Scientist: What surface of the target does this nanobody cover? The target is a bacterial helix-turn-helix domain-containing protein, with this sequence: MSATTAHSGAENGDPDGTDGLGPLLTPGEVAKMFHVNPRTVTRWARSGKITSVRTLGGHRRYLQREIEALLAPGATTIGTN

The starting nanobody is: AVQLQASGGGFVQPGGSLRLSCAASGFTFSKYIMGWFRQAPGKEREFVSAINGSGDSTYYADSVKGRFTISRDNSKNTVYLQMNSLRAEDTATYYCAARRDDEDDPSKGEGYWGQGTQVTVSS

Predicted complex (target, then binder):
Amino acid sequence: MSATTAHSGAENGDPDGTDGLGPLLTPGEVAKMFHVNPRTVTRWARSGKITSVRTLGGHRRYLQREIEALLAPGATTIGTN
Amino acid sequence: AVQLQASGGGFVQPGGSLRLSCAASGFTFSKYIMGWFRQAPGKEREFVSAINGSGDSTYYADSVKGRFTISRDNSKNTVYLQMNSLRAEDTATYYCAARRDDEDDPSKGEGYWGQGTQVTVSS
Repeated sequence: MSATTAHSGAENGDPDGTDGLGPLLTPGEVAKMFHVNPRTVTRWARSGKITSVRTLGGHRRYLQREIEALLAPGATTIGTN
Repeated sequence: AVQLQASGGGFVQPGGSLRLSCAASGFTFSKYIMGWFRQAPGKEREFVSAINGSGDSTYYADSVKGRFTISRDNSKNTVYLQMNSLRAEDTATYYCAARRDDEDDPSKGEGYWGQGTQVTVSS
């Protein structure tokens, strides 16, 4: 994995486009949302279940929009038809 | 049988407030992440807010931060969304959802959707 420039403090509307991923979350933030160990979040990323990006120091960050979408229940629906 | 019954929607003027409730039954409420989503006509459903099973972690979409507050009362199997400073763009059908948080694959968590409650913000 080649090193890429990482941002502290999250930016939006980035005209460079390649890092216009929106706000990023730490493993701890994702773990709290799902009530799991942060190592579980890292396992999800290593298994390809969620997308991660890395800081210059190699720390994983997660896409806020993807994580928000995962909070929706899948195809299971109650109270319709 | 699982039920998620959302209520508390209505017609309100801009700047006003509403409190949504979603009563749950048929599952162990404290083990589920509860969330609110909304969908305006002609738009994709969007995330609004979520709260974990114990209630100690909350999360909000950027568009509602500072105006909406999610909470839950596990003794009543109910999740709430307090909506303050309402704007016309908050007009939508609001759905509560429940999602289990102990899956090895976060895309495959067991979950349920409630029927929506309409919120209309207009002068």

Colleague: It covers a largely hydrophobic patch formed by the target's Met33, Phe34, Trp44 and Leu70 through Pro73, along with its charged Lys32, Lys49 and Glu68. Numbering is sequential along each chain, with no antibody scheme. The structures and the changes in binding are all computed rather than measured.

Scientist: Would R99E in the binder help or hurt the interaction?

Colleague: It is predicted to hurt. In CDR3, Arg99 lies against the target's Phe34 and Leu71 and hydrogen-bonds to the backbone of its Leu70. The variant has no reliable pose, but glutamate is shorter and cannot donate that bond, which may explain the loss.

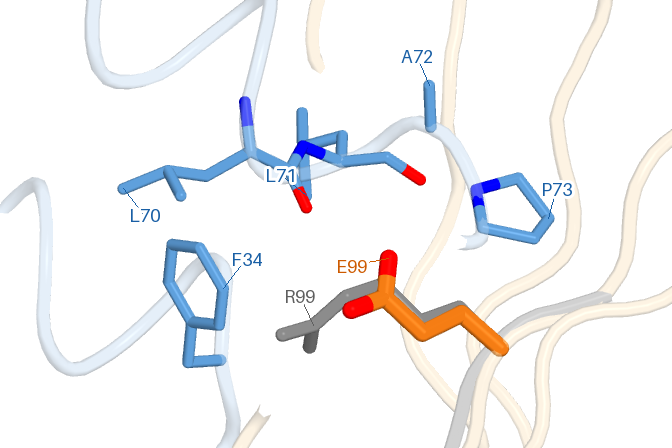
R99E is laid onto the earlier pose near target Phe34, Leu70 and Leu71, with the old side chain gray, the new one orange and target residues blue. These views use one predicted model apiece and draw its polar contacts as dashes; the discussion ignores those that don't recur across predictions.

Scientist: Does R99T show enhanced affinity over the baseline, our best design so far?

Colleague: No, predicted affinity is diminished, so the starting design stays. The variant's placement is uncertain, though threonine is probably too short to reach the target backbone as arginine does.

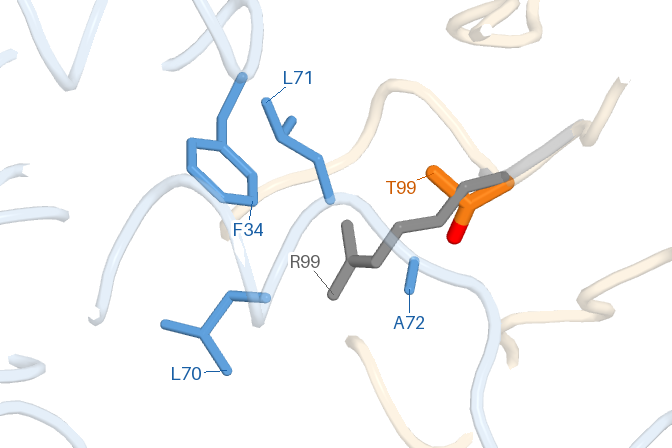
R99T is laid onto the earlier pose beside target Phe34, Leu70 and Leu71.

Scientist: Before I order G111T, does it hurt binding?

Colleague: Yes, modelled binding suffers. Gly111 in CDR3 only grazes the target's Pro73 and Thr76, and the variant cannot be placed with confidence. Those contacts explain little, although the loop may need glycine's flexibility or small size.

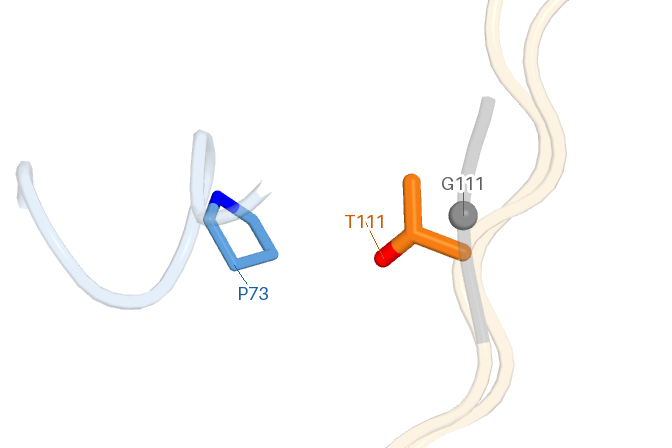
G111T is shown with target Pro73.

Scientist: Is Y59H predicted to improve on the baseline?

Colleague: Yes, it is a predicted improvement and becomes the baseline. Like tyrosine, histidine at this CDR2 position contacts the target's Met33 and hydrogen-bonds to its Glu68. It also meets target Gln64, which gains a hydrogen bond from binder Asp62. The smaller polar ring may fit this polar edge better.

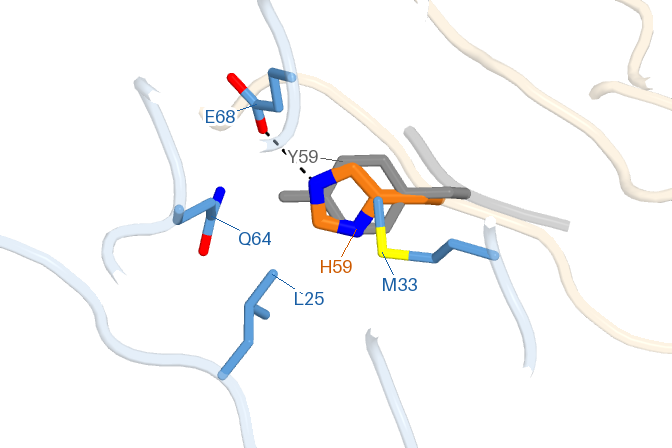
Y59H is shown among target Met33, Gln64 and Glu68.

Scientist: Does R99Y retain, exceed or fall short of the baseline's binding?

Colleague: It falls far short in the prediction. Binder Arg99 here touches the target's Phe34, Leu71 and Pro73 while bonding to the backbone of its Leu70. No trustworthy pose emerges with tyrosine, whose rigid ring presumably cannot copy that flexible reach.

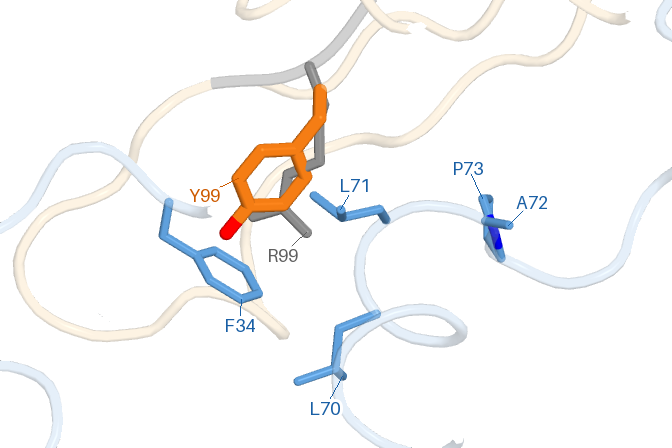
R99Y appears with target Phe34 and Leu70 through Pro73.

Scientist: Would S107G help or hurt?

Colleague: Neither, really, according to the model, so serine stays. Ser107 in CDR3 brushes the target's Leu70, Gly74 and Ala75, while glycine brushes only Leu70. There seems to be little to lose.

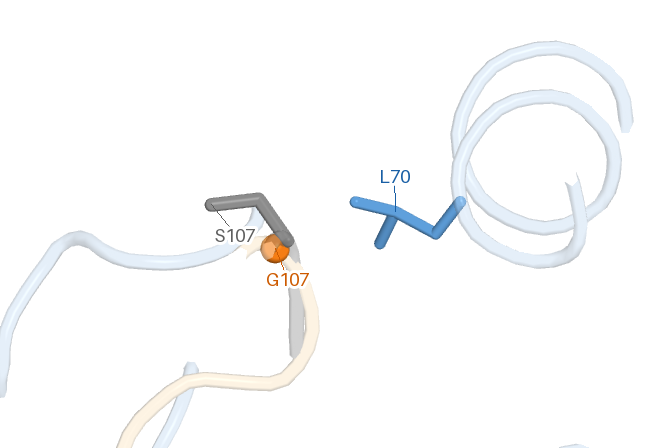
S107G is shown beside target Leu70.

Scientist: Does P106W enhance affinity?

Colleague: No, computed affinity is greatly diminished. Pro106 in CDR3 nestles against the target's Trp44, Lys49 and Leu70. The variant has no dependable pose, but tryptophan may be too bulky there, and it removes proline's restraint on the loop.

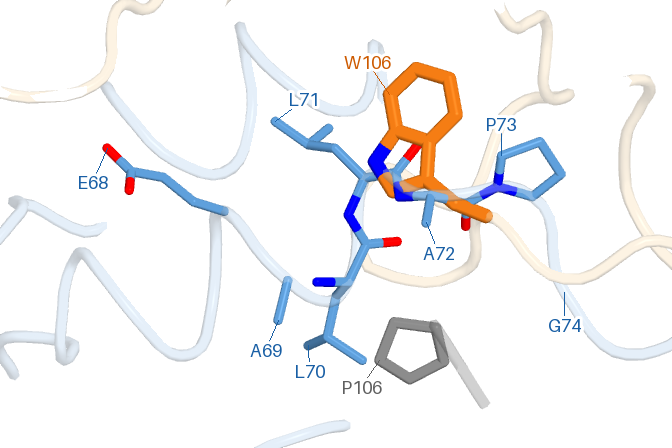
P106W is laid onto the earlier pose, with target Glu68 through Gly74.

Scientist: Suppose I order A97W with Y112G. Does binding suffer?

Colleague: Yes, it is expected to. Both sit in CDR3. Ala97 contacts target Pro73, and tryptophan adds its neighbours Leu71 and Ala72. Binder Arg45 and Arg99 gain bonds to the target backbone, but binder Phe37 and Trp113 lose contact with target Ala72. Removing the Tyr112 ring also loses light touches on target Thr77 and Ile78. Crowding is plausible, though neither change can be blamed alone.

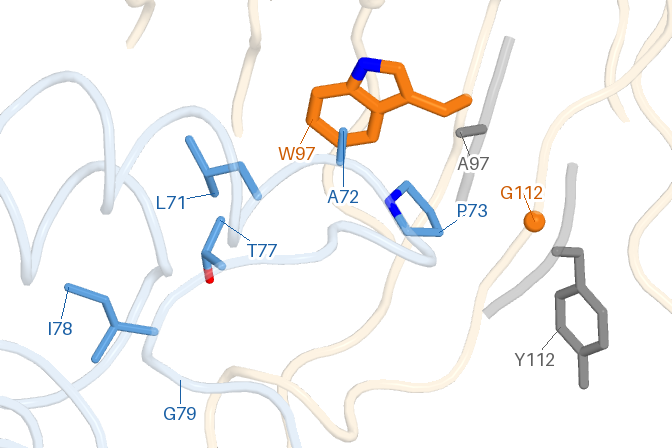
A97W and Y112G appear with target Leu71 through Pro73 and Thr77 through Gly79.

Scientist: Is I33Y with P106T an improvement?

Colleague: No, it is a large predicted step backward. Ile33 in CDR1 rests on the target's Phe34 and Leu71, and binder Pro106 on the target's Trp44, Lys49 and Leu70. Both changes put hydroxyl groups into largely nonpolar contacts, which may be costly, but the pose is unresolved and their effects cannot be separated.

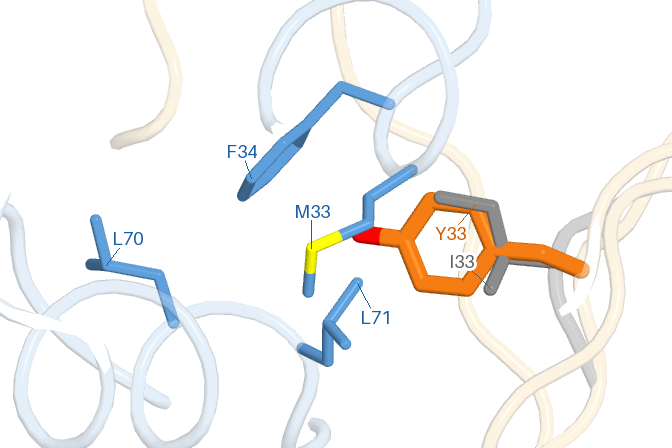
I33Y is shown with target Met33, Phe34, Leu70 and Leu71.

Scientist: Does D102F retain, exceed or fall short of baseline binding?

Colleague: It retains it in the model, and is not carried forward. Aspartate and phenylalanine at this CDR3 position both merely skim target Trp44, so the ring apparently finds little to bury itself against.

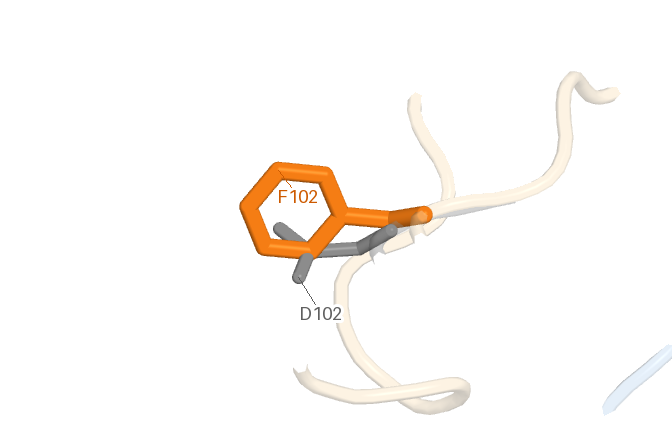
D102F is shown with no target residue close enough to draw.

Scientist: Would R99D together with Y112V help or hurt the interaction?

Colleague: Hurt, and badly, by the prediction. In the baseline, binder Arg99 bonds to the backbone of target Leu70 and lies along the hydrophobic patch, while binder Tyr112 only grazes target Pro73, Thr77 and Ile78. The variant cannot be placed reliably. A short acid is probably a poor substitute for arginine, in keeping with the other losses at position 99, though the valine may contribute too.

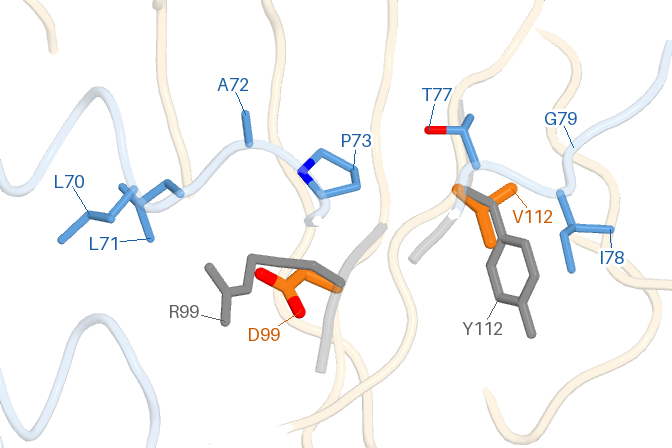
R99D and Y112V are laid onto the earlier pose, with target Leu70 through Pro73 and Thr77 through Gly79.

Scientist: Does I33F show enhanced affinity over the baseline?

Colleague: No, its modelled affinity is diminished. The binder's new ring keeps contact with target Phe34 but trades target Leu71 for His35. Although binder Arg99 gains a bond to the backbone of target Ala72, isoleucine's size and shape seem better suited to this hydrophobic spot.

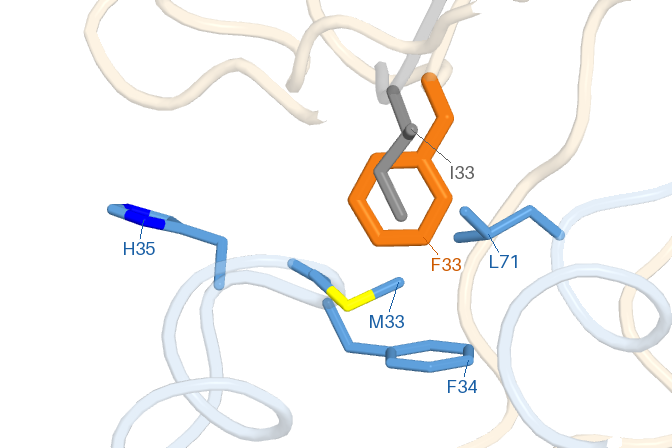
I33F is shown with target Met33, Phe34, His35 and Leu71.

Scientist: Before I put D101L on the order sheet, does it hurt binding?

Colleague: No, it is predicted to help, and it joins Y59H in the baseline. Asp101 in CDR3 makes only glancing contact with target Phe34, whereas leucine settles against the ring. Elsewhere, binder Phe37 gains contact with target Leu71, and binder Ala50 and Asn52 meet target Met33 as binder His59 leaves it. Replacing a charge with a nonpolar side chain probably suits this surface, since an acid is costly to bury without a partner.

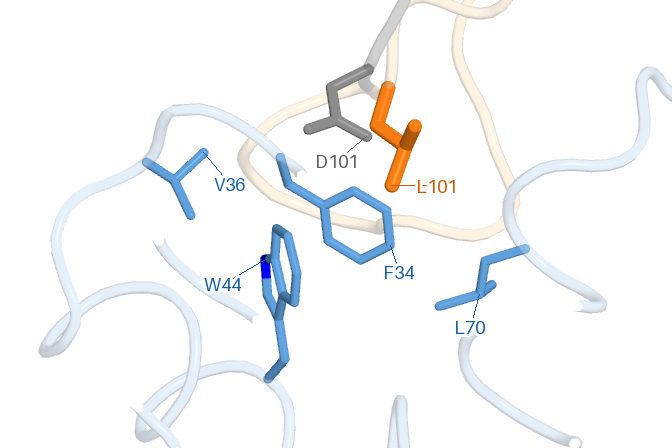
D101L is shown among target Phe34, Val36, Trp44 and Leu70.

Scientist: Is I33V with D56A an improvement on that baseline?

Colleague: No, the model makes it a step backward. Valine keeps the contacts of binder Ile33 with target Phe34 and Leu71 but loses target Met33, as does binder Ala50. In CDR2, Asp56 rests against target Lys32 and hydrogen-bonds to it through its own backbone, while alanine hardly reaches it. Both changes trim the interface, so either could be responsible.

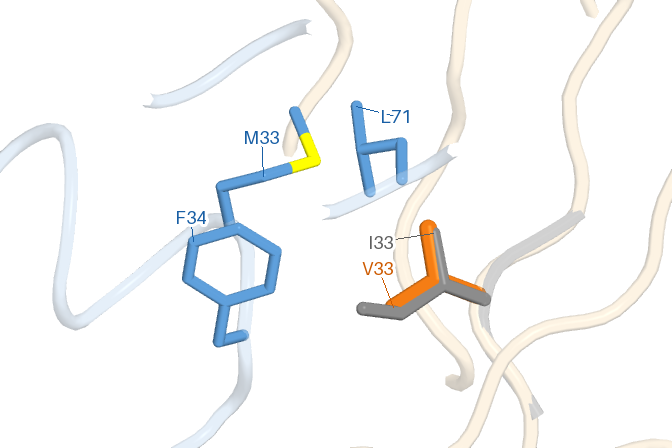
I33V appears with target Met33, Phe34 and Leu71.

Scientist: Does D104E retain, exceed or fall short of the baseline's binding?

Colleague: It is predicted to retain it, and aspartate stays. Asp104 in CDR3 forms a salt bridge with target Arg43, whereas glutamate only brushes target Trp44 and Lys49. The backbone of binder Glu103 also loses its bond to target Arg43. The contacts do not explain why these losses cost so little.

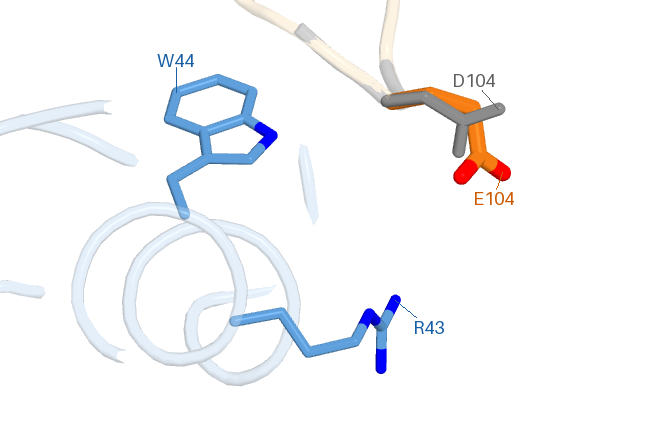
D104E is shown with target Arg43 and Trp44.

Scientist: Would N52G with T58V help or hurt?

Colleague: The pair is expected to hurt. Both are in CDR2, where Asn52 bonds to the backbone of target Lys32 and lies against target Met33, which binder Thr58 just skims. Neither replacement keeps a steady contact. Binder Ser57 picks up a bond to the Lys32 backbone and binder His59 regains Met33, but binder Asp56 lets go of Lys32 and binder Ala50 of Met33. Disturbing this network may be the cost, though neither change is tested alone.

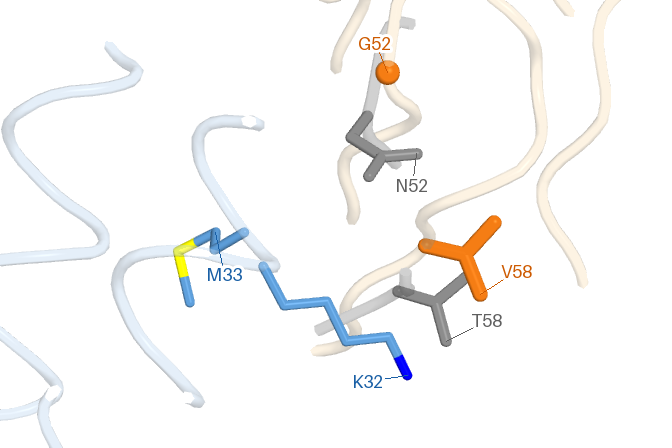
N52G and T58V are shown with target Lys32 and Met33.

Scientist: Does the variant with E103P and S107D show enhanced affinity?

Colleague: Yes, computed affinity is enhanced, and both CDR3 changes enter the baseline. Where Ser107 grazes target Leu70, aspartate forms a salt bridge with target Lys49, and its backbone bonds to target Thr76. Proline keeps the bond that the Glu103 backbone makes to target Trp44, but not the one to target Arg43. Binder Leu101 also reaches target Leu70, while binder Asp105 loses its packing against Lys49. The new charge pair and a stiffer loop could both help, and the credit cannot be divided.

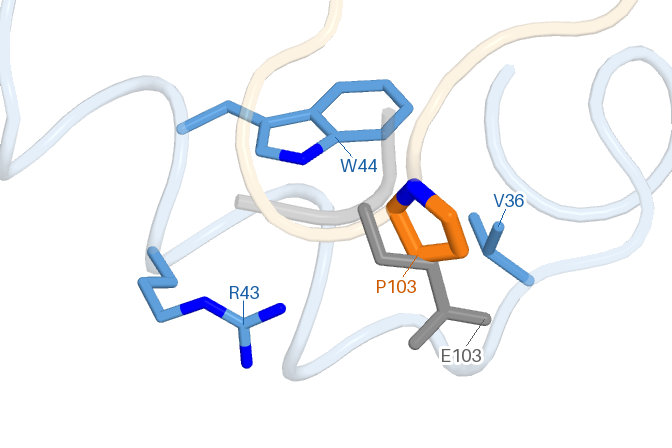
E103P is shown with target Val36, Arg43 and Trp44.

Scientist: If I order S57V, does it hurt binding?

Colleague: Yes, predicted binding suffers, so serine stays. Both side chains at this CDR2 position sit against target Lys32 and Met33, but with valine the neighbouring binder Asp56 loses its packing and its backbone bond to Lys32. The branched side chain may nudge the loop out of place.

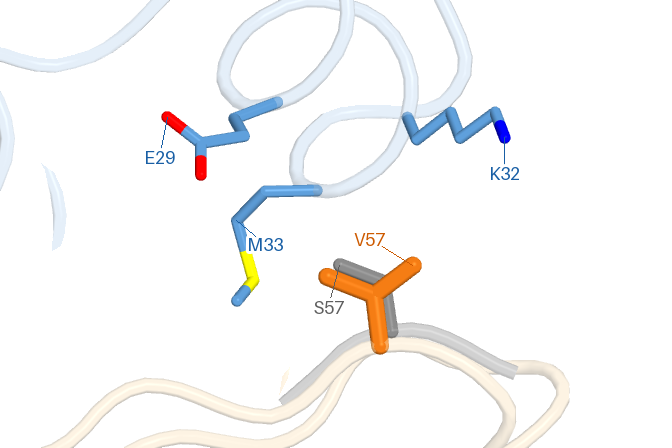
S57V appears with target Glu29, Lys32 and Met33.

Scientist: Which design is best overall?

Colleague: The one carrying Y59H, D101L, E103P and S107D. It is predicted to bind far better than the starting design, with a confidently modelled interface. Its sequence is: AVQLQASGGGFVQPGGSLRLSCAASGFTFSKYIMGWFRQAPGKEREFVSAINGSGDSTHYADSVKGRFTISRDNSKNTVYLQMNSLRAEDTATYYCAARRLDPDDPDKGEGYWGQGTQVTVSS

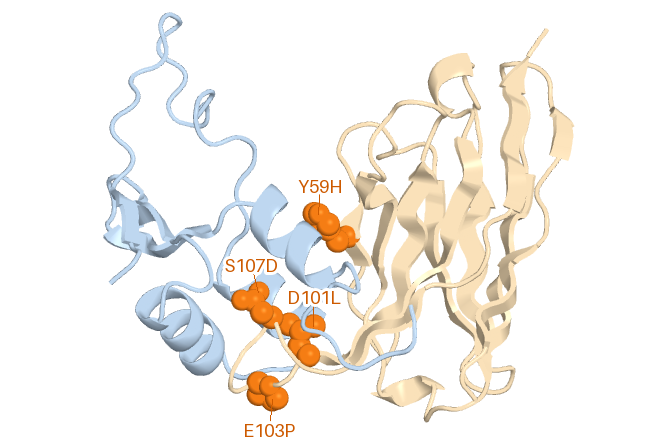
The whole final complex is shown with the target pale blue, the binder pale orange and the side chains that differ from the start as orange spheres.

Scientist: So what does this target want from a binder?

Colleague: The predictions favor nonpolar side chains of fitting size over the central patch. Binder Ile33 covers target Met33, Phe34 and Leu71, while binder Leu101 and Pro106 share target Trp44 and Leu70. The binder's framework aromatics Phe37, Phe47 and Trp113, with its small Ala97, cover target Leu71 through Pro73. Among them, position 99 favors arginine, apparently for its long reach to the backbone of target Leu70, and every variant replacing it fares worse.

Around the rim, the predictions favor polar partners: binder His59 by target Gln64 and Glu68, binder Asn52, Asp56 and Ser57 around target Lys32, and, in company with Pro103, an acid at binder position 107 facing target Lys49. The changes tried at binder positions 102 and 104 make little difference.

They disfavor aromatic rings at binder positions 33, 99 and 106, and branched side chains in place of Gly111 or Ser57. Added bulk at 97 and trimming at 52 or 56 also look unfavorable, although those appear only in paired changes.